Mutations in an antibody Fv designed against ferrous iron transport protein A

The target is ferrous iron transport protein A from a Gammaproteobacteria bacterium. Its sequence is: MKHAHKKMTDLSRLGTGETAHITGIHAPDDIRQRLQAMGLRTGREARVIRRTRLGPMQIRIGSVDLIMRRRDAARVAIVTAQ

The starting antibody has these heavy and light variable domains: VH: EVQLQESGAELMKPGASVKISCKATGYTFTKYFMEWIKQRPGHSLEWIGEIYPEDGDAYYNEKVKGKVTFTADASSNTAYMQLSSLTSEDSAVYYCARTGRGDDYWGQGTTLTVSS VL: DIELTQSPATLSVTPGDSVSLSCRASQSVGLLLHWYQQKSHESPRLLIKYISNLESGIPSRFSGSGSGTDFTLSINSVETEDFGVYFCQQRLSEPHTFGGGTKLDIK

Predicted structure:
Amino acid sequence: MKHAHKKMTDLSRLGTGETAHITGIHAPDDIRQRLQAMGLRTGREARVIRRTRLGPMQIRIGSVDLIMRRRDAARVAIVTAQ
Amino acid sequence: EVQLQESGAELMKPGASVKISCKATGYTFTKYFMEWIKQRPGHSLEWIGEIYPEDGDAYYNEKVKGKVTFTADASSNTAYMQLSSLTSEDSAVYYCARTGRGDDYWGQGTTLTVSS
Amino acid sequence: DIELTQSPATLSVTPGDSVSLSCRASQSVGLLLHWYQQKSHESPRLLIKYISNLESGIPSRFSGSGSGTDFTLSINSVETEDFGVYFCQQRLSEPHTFGGGTKLDIK
Repeated sequence: MKHAHKKMTDLSRLGTGETAHITGIHAPDDIRQRLQAMGLRTGREARVIRRTRLGPMQIRIGSVDLIMRRRDAARVAIVTAQ
Repeated sequence: EVQLQESGAELMKPGASVKISCKATGYTFTKYFMEWIKQRPGHSLEWIGEIYPEDGDAYYNEKVKGKVTFTADASSNTAYMQLSSLTSEDSAVYYCARTGRGDDYWGQGTTLTVSS
Repeated sequence: DIELTQSPATLSVTPGDSVSLSCRASQSVGLLLHWYQQKSHESPRLLIKYISNLESGIPSRFSGSGSGTDFTLSINSVETEDFGVYFCQQRLSEPHTFGGGTKLDIK
């Protein structure tokens, strides 16, 4: 495996059924701490379960599903397998 | 390989409607947002909004509310933007783009001229 | 809407000069700040995403830096192919917004 270049993106750009690893949260301290308390931590795998029309995203981390606004998902940096 | 091919230039009268197309090739059309961007001559880029083709989930810039409608046809891998009640302020180049995930891809732009 | 203010509006340089282009956001955009180049009669071309990640095929003389609300695109030793307009973009909050652009002209 030579020079696999992971491209950084954010959680708001994943489609339904896709997975990614969280690499960070880029928000002011109060927002970052709230997102981290919900389970959004570096190294965790996130999976998009559902995207709703004009609405929030349903994200699975471990055995827990979260409902997130797109703006909050945009603050979650990720890398994808593919 | 990935290509976004837009429909040709349009010359329209005020009050009319126009539908601009963006045909996608080289990737799974339904699994990526398609964005639309406006650029009037001598002005910056203006994000109009986006559509997720699989389910038609669309988000519009408030500035274009009631002016613009996005659709997507999975059978032809084509996204559409319809503009209604055209005015001279709608004269611009309109781009479709697939951005924000993986490499960036942009259409060549569609020039719309609304002549009073 | 998050407003992006770019300065200067125009920058006139000789090939070989090094330059810095400024983008200031009306509120923090985290890492969701991107840079585009647009040449006359062409579609925009992504140069840098997430402040500092150079896009595939973009020469290493381009770099990005900054945080929070203040961001910089740097071009080390400008080449003739670099003349055009440069836009910053935020993608944190819808509507995604672009700055007004900086035109890089030959002196």

The site includes the target's K7 to G15 stretch, E18, H26, and an arginine-rich surface bearing R51, R53, R70 and R75. All structures and binding outcomes here come from computation, not experiment. Antibody residues are marked heavy or light and numbered sequentially along each chain; unmarked residues are the target's. Each trial mutates the working design, the best so far, and is compared with it.

Trial 1 changes D to Y at heavy position 55, N to I at light 53, and L to N at light 92. The variant is less likely to bind, by the model, and has no reliable pose. The first two residues only graze R53 and M8, whereas light L92 packs against R75, a contact that polar asparagine may support less well.

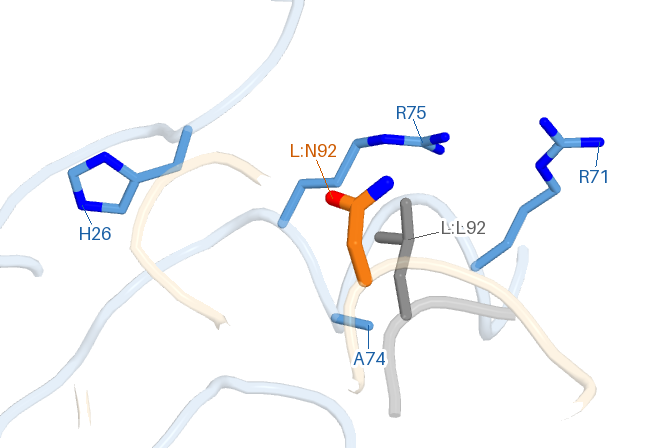
Light L to N at position 92 near H26, R71, A74 and R75, with the old side chain gray, the new orange and target residues blue. Here and below, any dashes link polar atoms that lie close in one sampled model; the text follows the consensus of the predictions, so the two can differ.

Trial 2 combines G to Q at heavy position 100 with S to N at light 93. The calculation disfavors the pair and cannot place it confidently. Heavy G100 hydrogen-bonds to T9 through its backbone, a close approach that a side chain might obstruct. Light S93 only brushes R71.

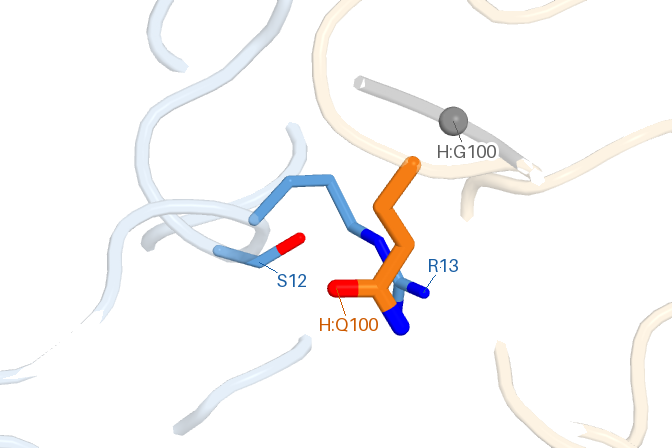
Heavy G to Q at position 100 near S12 and R13, overlaid on the earlier pose.

Trial 3 makes Y to D at heavy position 52, again with S to N at light 93. Predicted affinity is lower, and the pose is uncertain. Aspartate may be too short to replace the packing of heavy Y52 on G15, although the recurring light mutation could also be responsible.

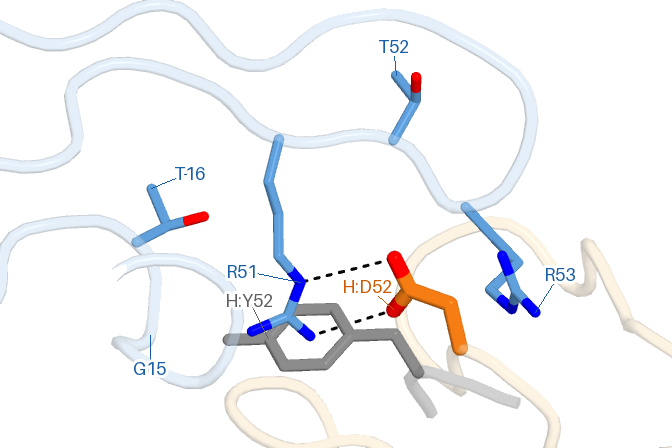
Heavy Y to D at position 52 near G15, T16 and R51.

Trial 4 alters three heavy residues: F to I at position 33, E to G at 35, and G to I at 100. It underperforms in silico, with no dependable pose. The original residues pack on R13 and R51, form a salt bridge with R13, and hydrogen-bond to T9, respectively. Removing both a ring and an acid beside R13 is plausibly costly.

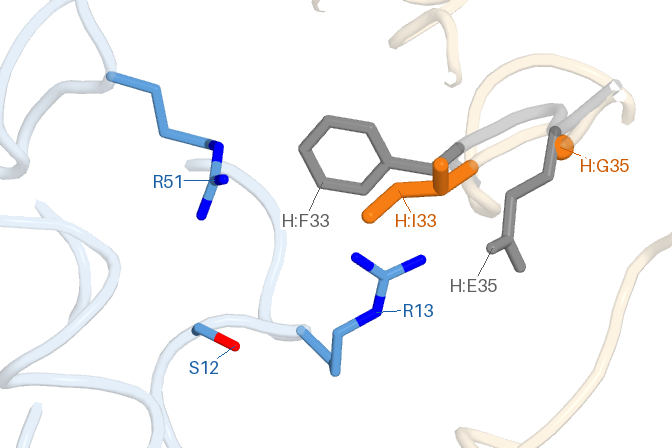
Heavy F to I at position 33 and E to G at 35 near R13 and R51, overlaid on the earlier pose.

In trial 5, R to L at heavy position 101 accompanies S to Y at light 93. This is predicted to weaken binding and leaves the pose unresolved. Heavy R101 packs on R13 and forms a salt bridge with E18, which leucine cannot do. Tyrosine meanwhile adds bulk near R71.

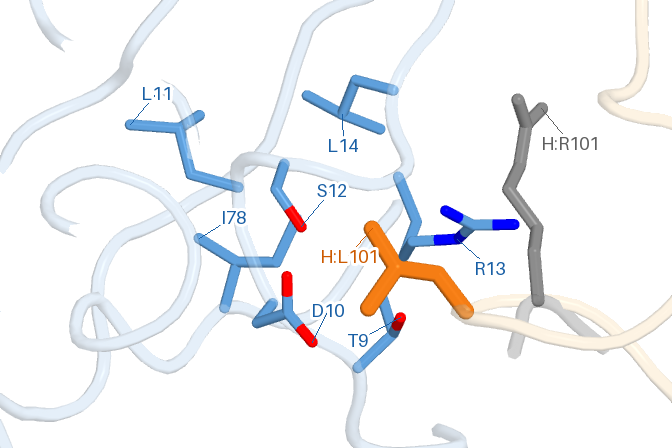
Heavy R to L at position 101 near T9, R13 and L14, overlaid on the earlier pose.

Trial 6 pairs R to F at heavy position 101 with S to W at light 56. The model rates it less likely to bind and settles on no clear pose. A ring could stack on R13 but offers E18 no charge. Light S56 has only marginal contact with K7.

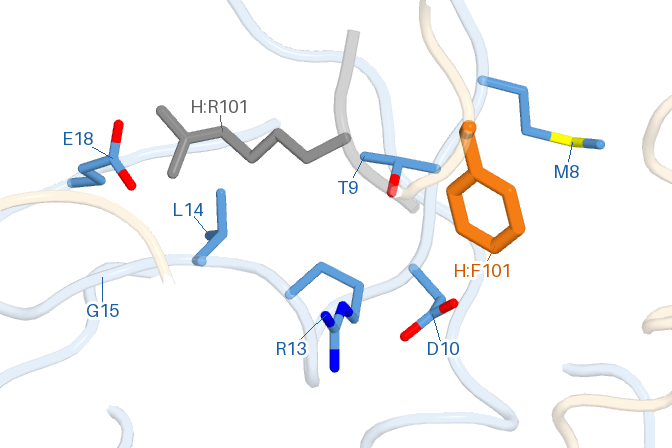
Heavy R to F at position 101 near R13 and E18, overlaid on the earlier pose.

Trial 7 introduces G to L at heavy position 56 and R to G at heavy 101. Predicted affinity is lower, without a trustworthy pose. Glycine gives up the side-chain contacts with R13 and E18, and leucine may disturb the loop where the heavy G56 backbone hydrogen-bonds to R53.

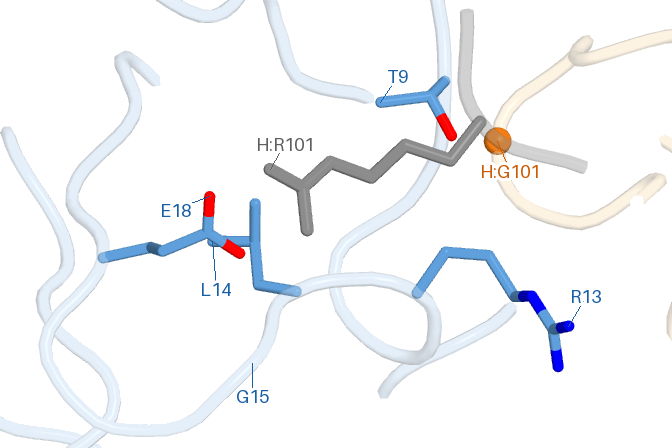
Heavy R to G at position 101 near R13 and E18, overlaid on the earlier pose.

Trial 8 combines R to L at heavy position 101, L to Q at light 31, and Y to M at light 50. It is disfavored by the calculation, and its placement is uncertain. Besides the E18 salt bridge, it replaces a leucine resting on H26 and a tyrosine that packs on M8 and T9 and hydrogen-bonds to D10. Methionine lacks both ring and hydroxyl.

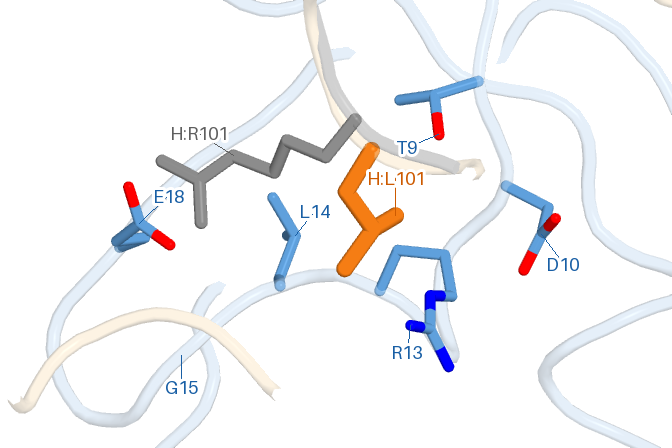
Heavy R to L at position 101 near T9, R13 and E18, overlaid on the earlier pose.

Trial 9 makes F to E at heavy position 33 and L to F at light 33. The variant underperforms in silico and finds no convincing pose. Heavy F33 packs on R13 and R51, and an acid may be a poor substitute for its flat surface. Light L33 has no steady target contact, so any effect there is probably indirect.

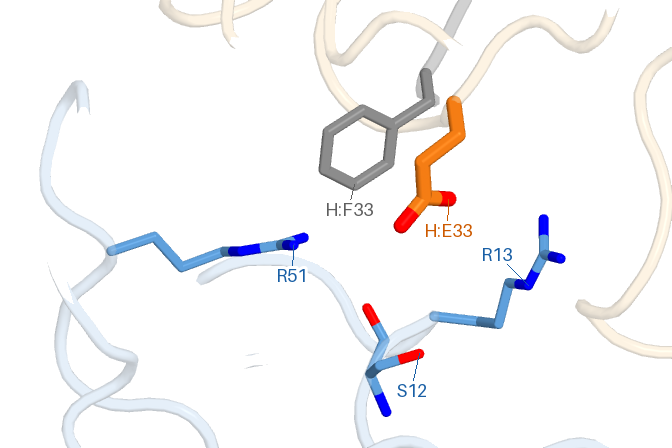
Heavy F to E at position 33 near S12, R13 and R51.

Trial 10 changes D to P at heavy position 55 and G to E at light 30. Predicted affinity is much higher, and both mutations enter the working design. Where glycine only skimmed H26, light E30 packs on A27, P28 and R75 and forms a salt bridge with R75. Heavy P55 loses the aspartate's faint contact with R53 but may stiffen its loop. Elsewhere, heavy D57 leaves R53, heavy Y59 packs on G55, and light R91 approaches the like-charged R13. The new salt bridge is a plausible contributor, though neither mutation is tested alone.

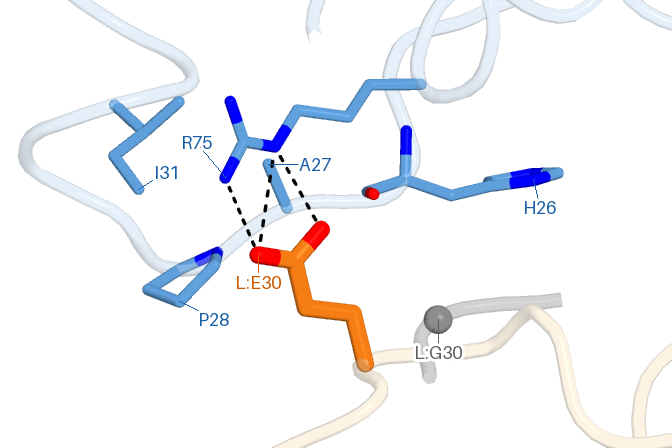
Light G to E at position 30 near H26, A27, P28 and R75.

Trial 11 makes E to D at heavy position 50, R to Y at heavy 101, and S to G at light 93. These are predicted to weaken binding greatly, and no firm pose emerges. In the working design, heavy E50 forms salt bridges with R13 and R70, which the shorter aspartate may not reach. Tyrosine cannot pair ionically with E18, and glycine lacks the hydroxyl of light S93, which now hydrogen-bonds to R71.

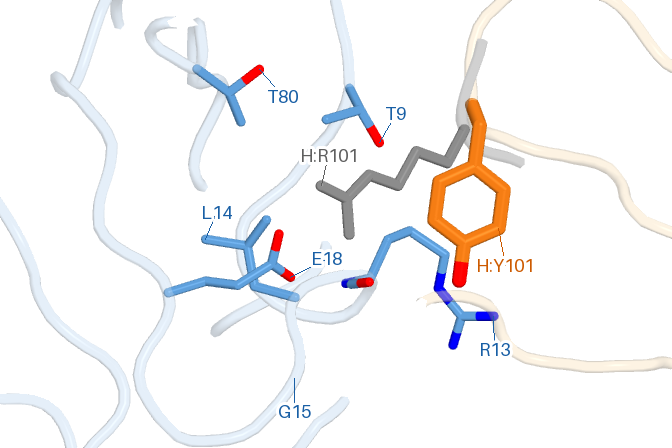
Heavy R to Y at position 101 near T9, R13 and E18, overlaid on the earlier pose.

Trial 12 combines Y to E at heavy position 52, E to G at heavy 54, and N to Y at light 53. It outperforms the working design in silico and replaces it. Heavy E52 trades packing on G15 for hydrogen bonds to T16, including its backbone, and a salt bridge with R51. Its extra reach may distinguish it from the aspartate of trial 3, although the accompanying mutations differ. Light Y53 packs on H5 and M8, where asparagine scarcely reached M8, and light Y50 regains a hydrogen bond to the D10 backbone. Heavy position 54 makes no steady contact before or after.

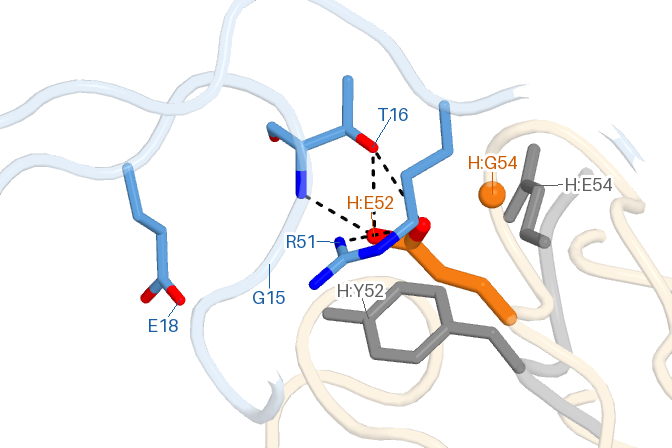
Heavy Y to E at position 52 and E to G at 54 near G15, T16 and R51.

Trial 13 introduces T to S at heavy position 99, K to R at light 49, and L to F at light 92. The result is less likely to bind, by the model. Light K49 hydrogen-bonds to the backbones of K6 and M8; arginine keeps only the M8 bond and sits near the positive K7. Light F92 retains packing on R71 but loses R75, heavy S99 drops a faint R13 contact, and light E30 leaves P28. These losses apparently outweigh a heavy D103 salt bridge with K7 and new hydrogen bonds from light Y50 to T9 and light S56 to K7.

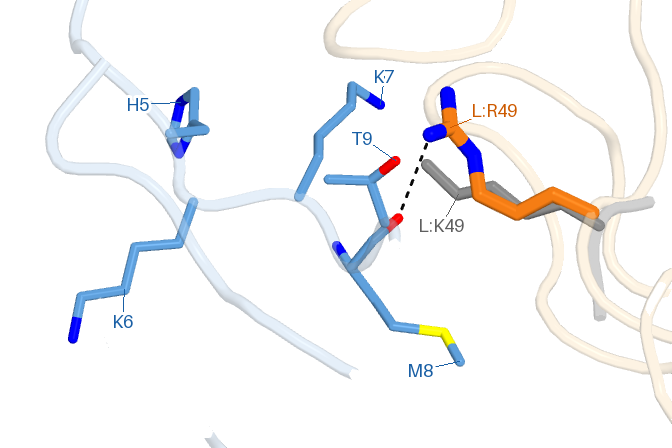
Light K to R at position 49 near K6, K7 and M8.

Trial 14 changes three light residues: E to A at position 30, L to N at 31, and L to N at 32. The calculation favors the set, which becomes the working design. Light A30 packs on H26, giving up P28 and the R75 salt bridge, so that bridge is evidently dispensable here. Light N31 keeps its packing on H26 and adds a hydrogen bond to it. Light N32 exchanges packing on A74 for hydrogen bonds to D10 and the A74 backbone. Light L92 shifts from R71 to A74, and light R91 is no longer close to R13. Short amides seem to suit this patch by satisfying polar groups that leucine cannot.

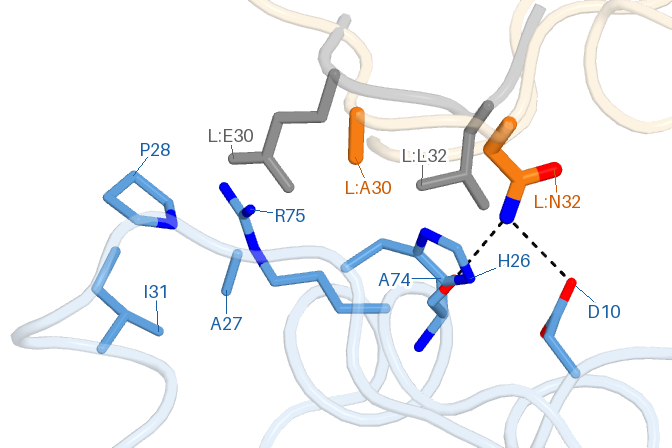
Light E to A at position 30 and L to N at 32 near D10, H26, A74 and R75.

Trial 15 makes R to E at heavy position 101, Y to K at light 50, and L to P at light 54. Predicted affinity is far lower, with no credible pose. Glutamate would repel E18, and lysine removes the ring lying on M8, T9 and D10. Light L54 packs on M1 and H3 and forms backbone hydrogen bonds with K2 and A4, a pairing that proline, lacking an amide hydrogen, probably disrupts.

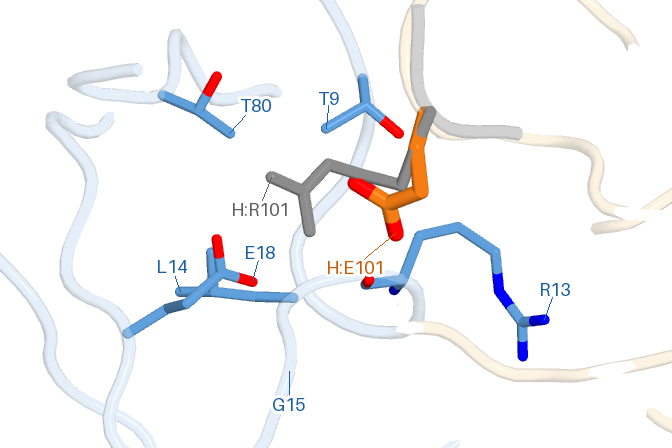
Heavy R to E at position 101 near T9, R13 and E18, overlaid on the earlier pose.

The best design overall comes from trial 14. It carries heavy E52, G54 and P55 and light A30, N31, N32 and Y53, has a confidently modelled interface, and is predicted to bind much more strongly than the start. Its sequence is: VH: EVQLQESGAELMKPGASVKISCKATGYTFTKYFMEWIKQRPGHSLEWIGEIEPGPGDAYYNEKVKGKVTFTADASSNTAYMQLSSLTSEDSAVYYCARTGRGDDYWGQGTTLTVSS VL: DIELTQSPATLSVTPGDSVSLSCRASQSVANNLHWYQQKSHESPRLLIKYISYLESGIPSRFSGSGSGTDFTLSINSVETEDFGVYFCQQRLSEPHTFGGGTKLDIK

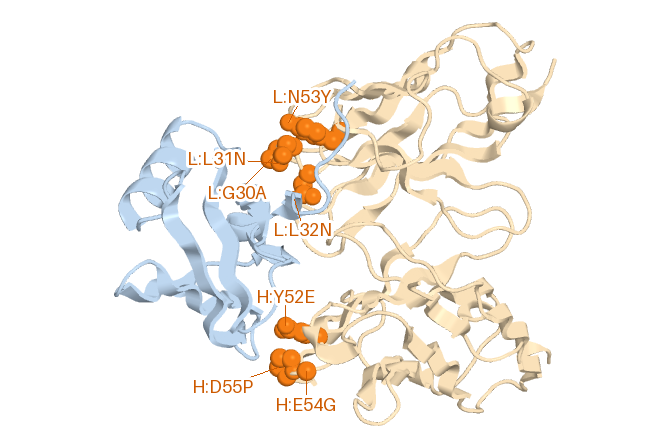
The final complex, with the target pale blue, the antibody pale orange and side chains differing from the start as orange spheres.

For this target, the predictions favor meeting its arginines with glutamates, at heavy 50 for R13, heavy 52 for R51 and light 94 for R70, alongside a ring at heavy 33. They favor arginine at heavy 101 opposite E18, since every variant replacing it is disfavored. The N-terminal stretch is best served by tyrosines at light 50 and 53, lysine at light 49, glycine at heavy 100, and a backbone at light 54 free to hydrogen-bond. Around D10, H26, A74 and R75, the model prefers asparagines at light 31 and 32, flanked by light A30 and L92. Changes to avoid include losing the heavy 101 charge, removing the rings at heavy 33 or light 50, shortening the acids, and placing proline at light 54. Because every trial combines mutations, each single-position preference remains an inference.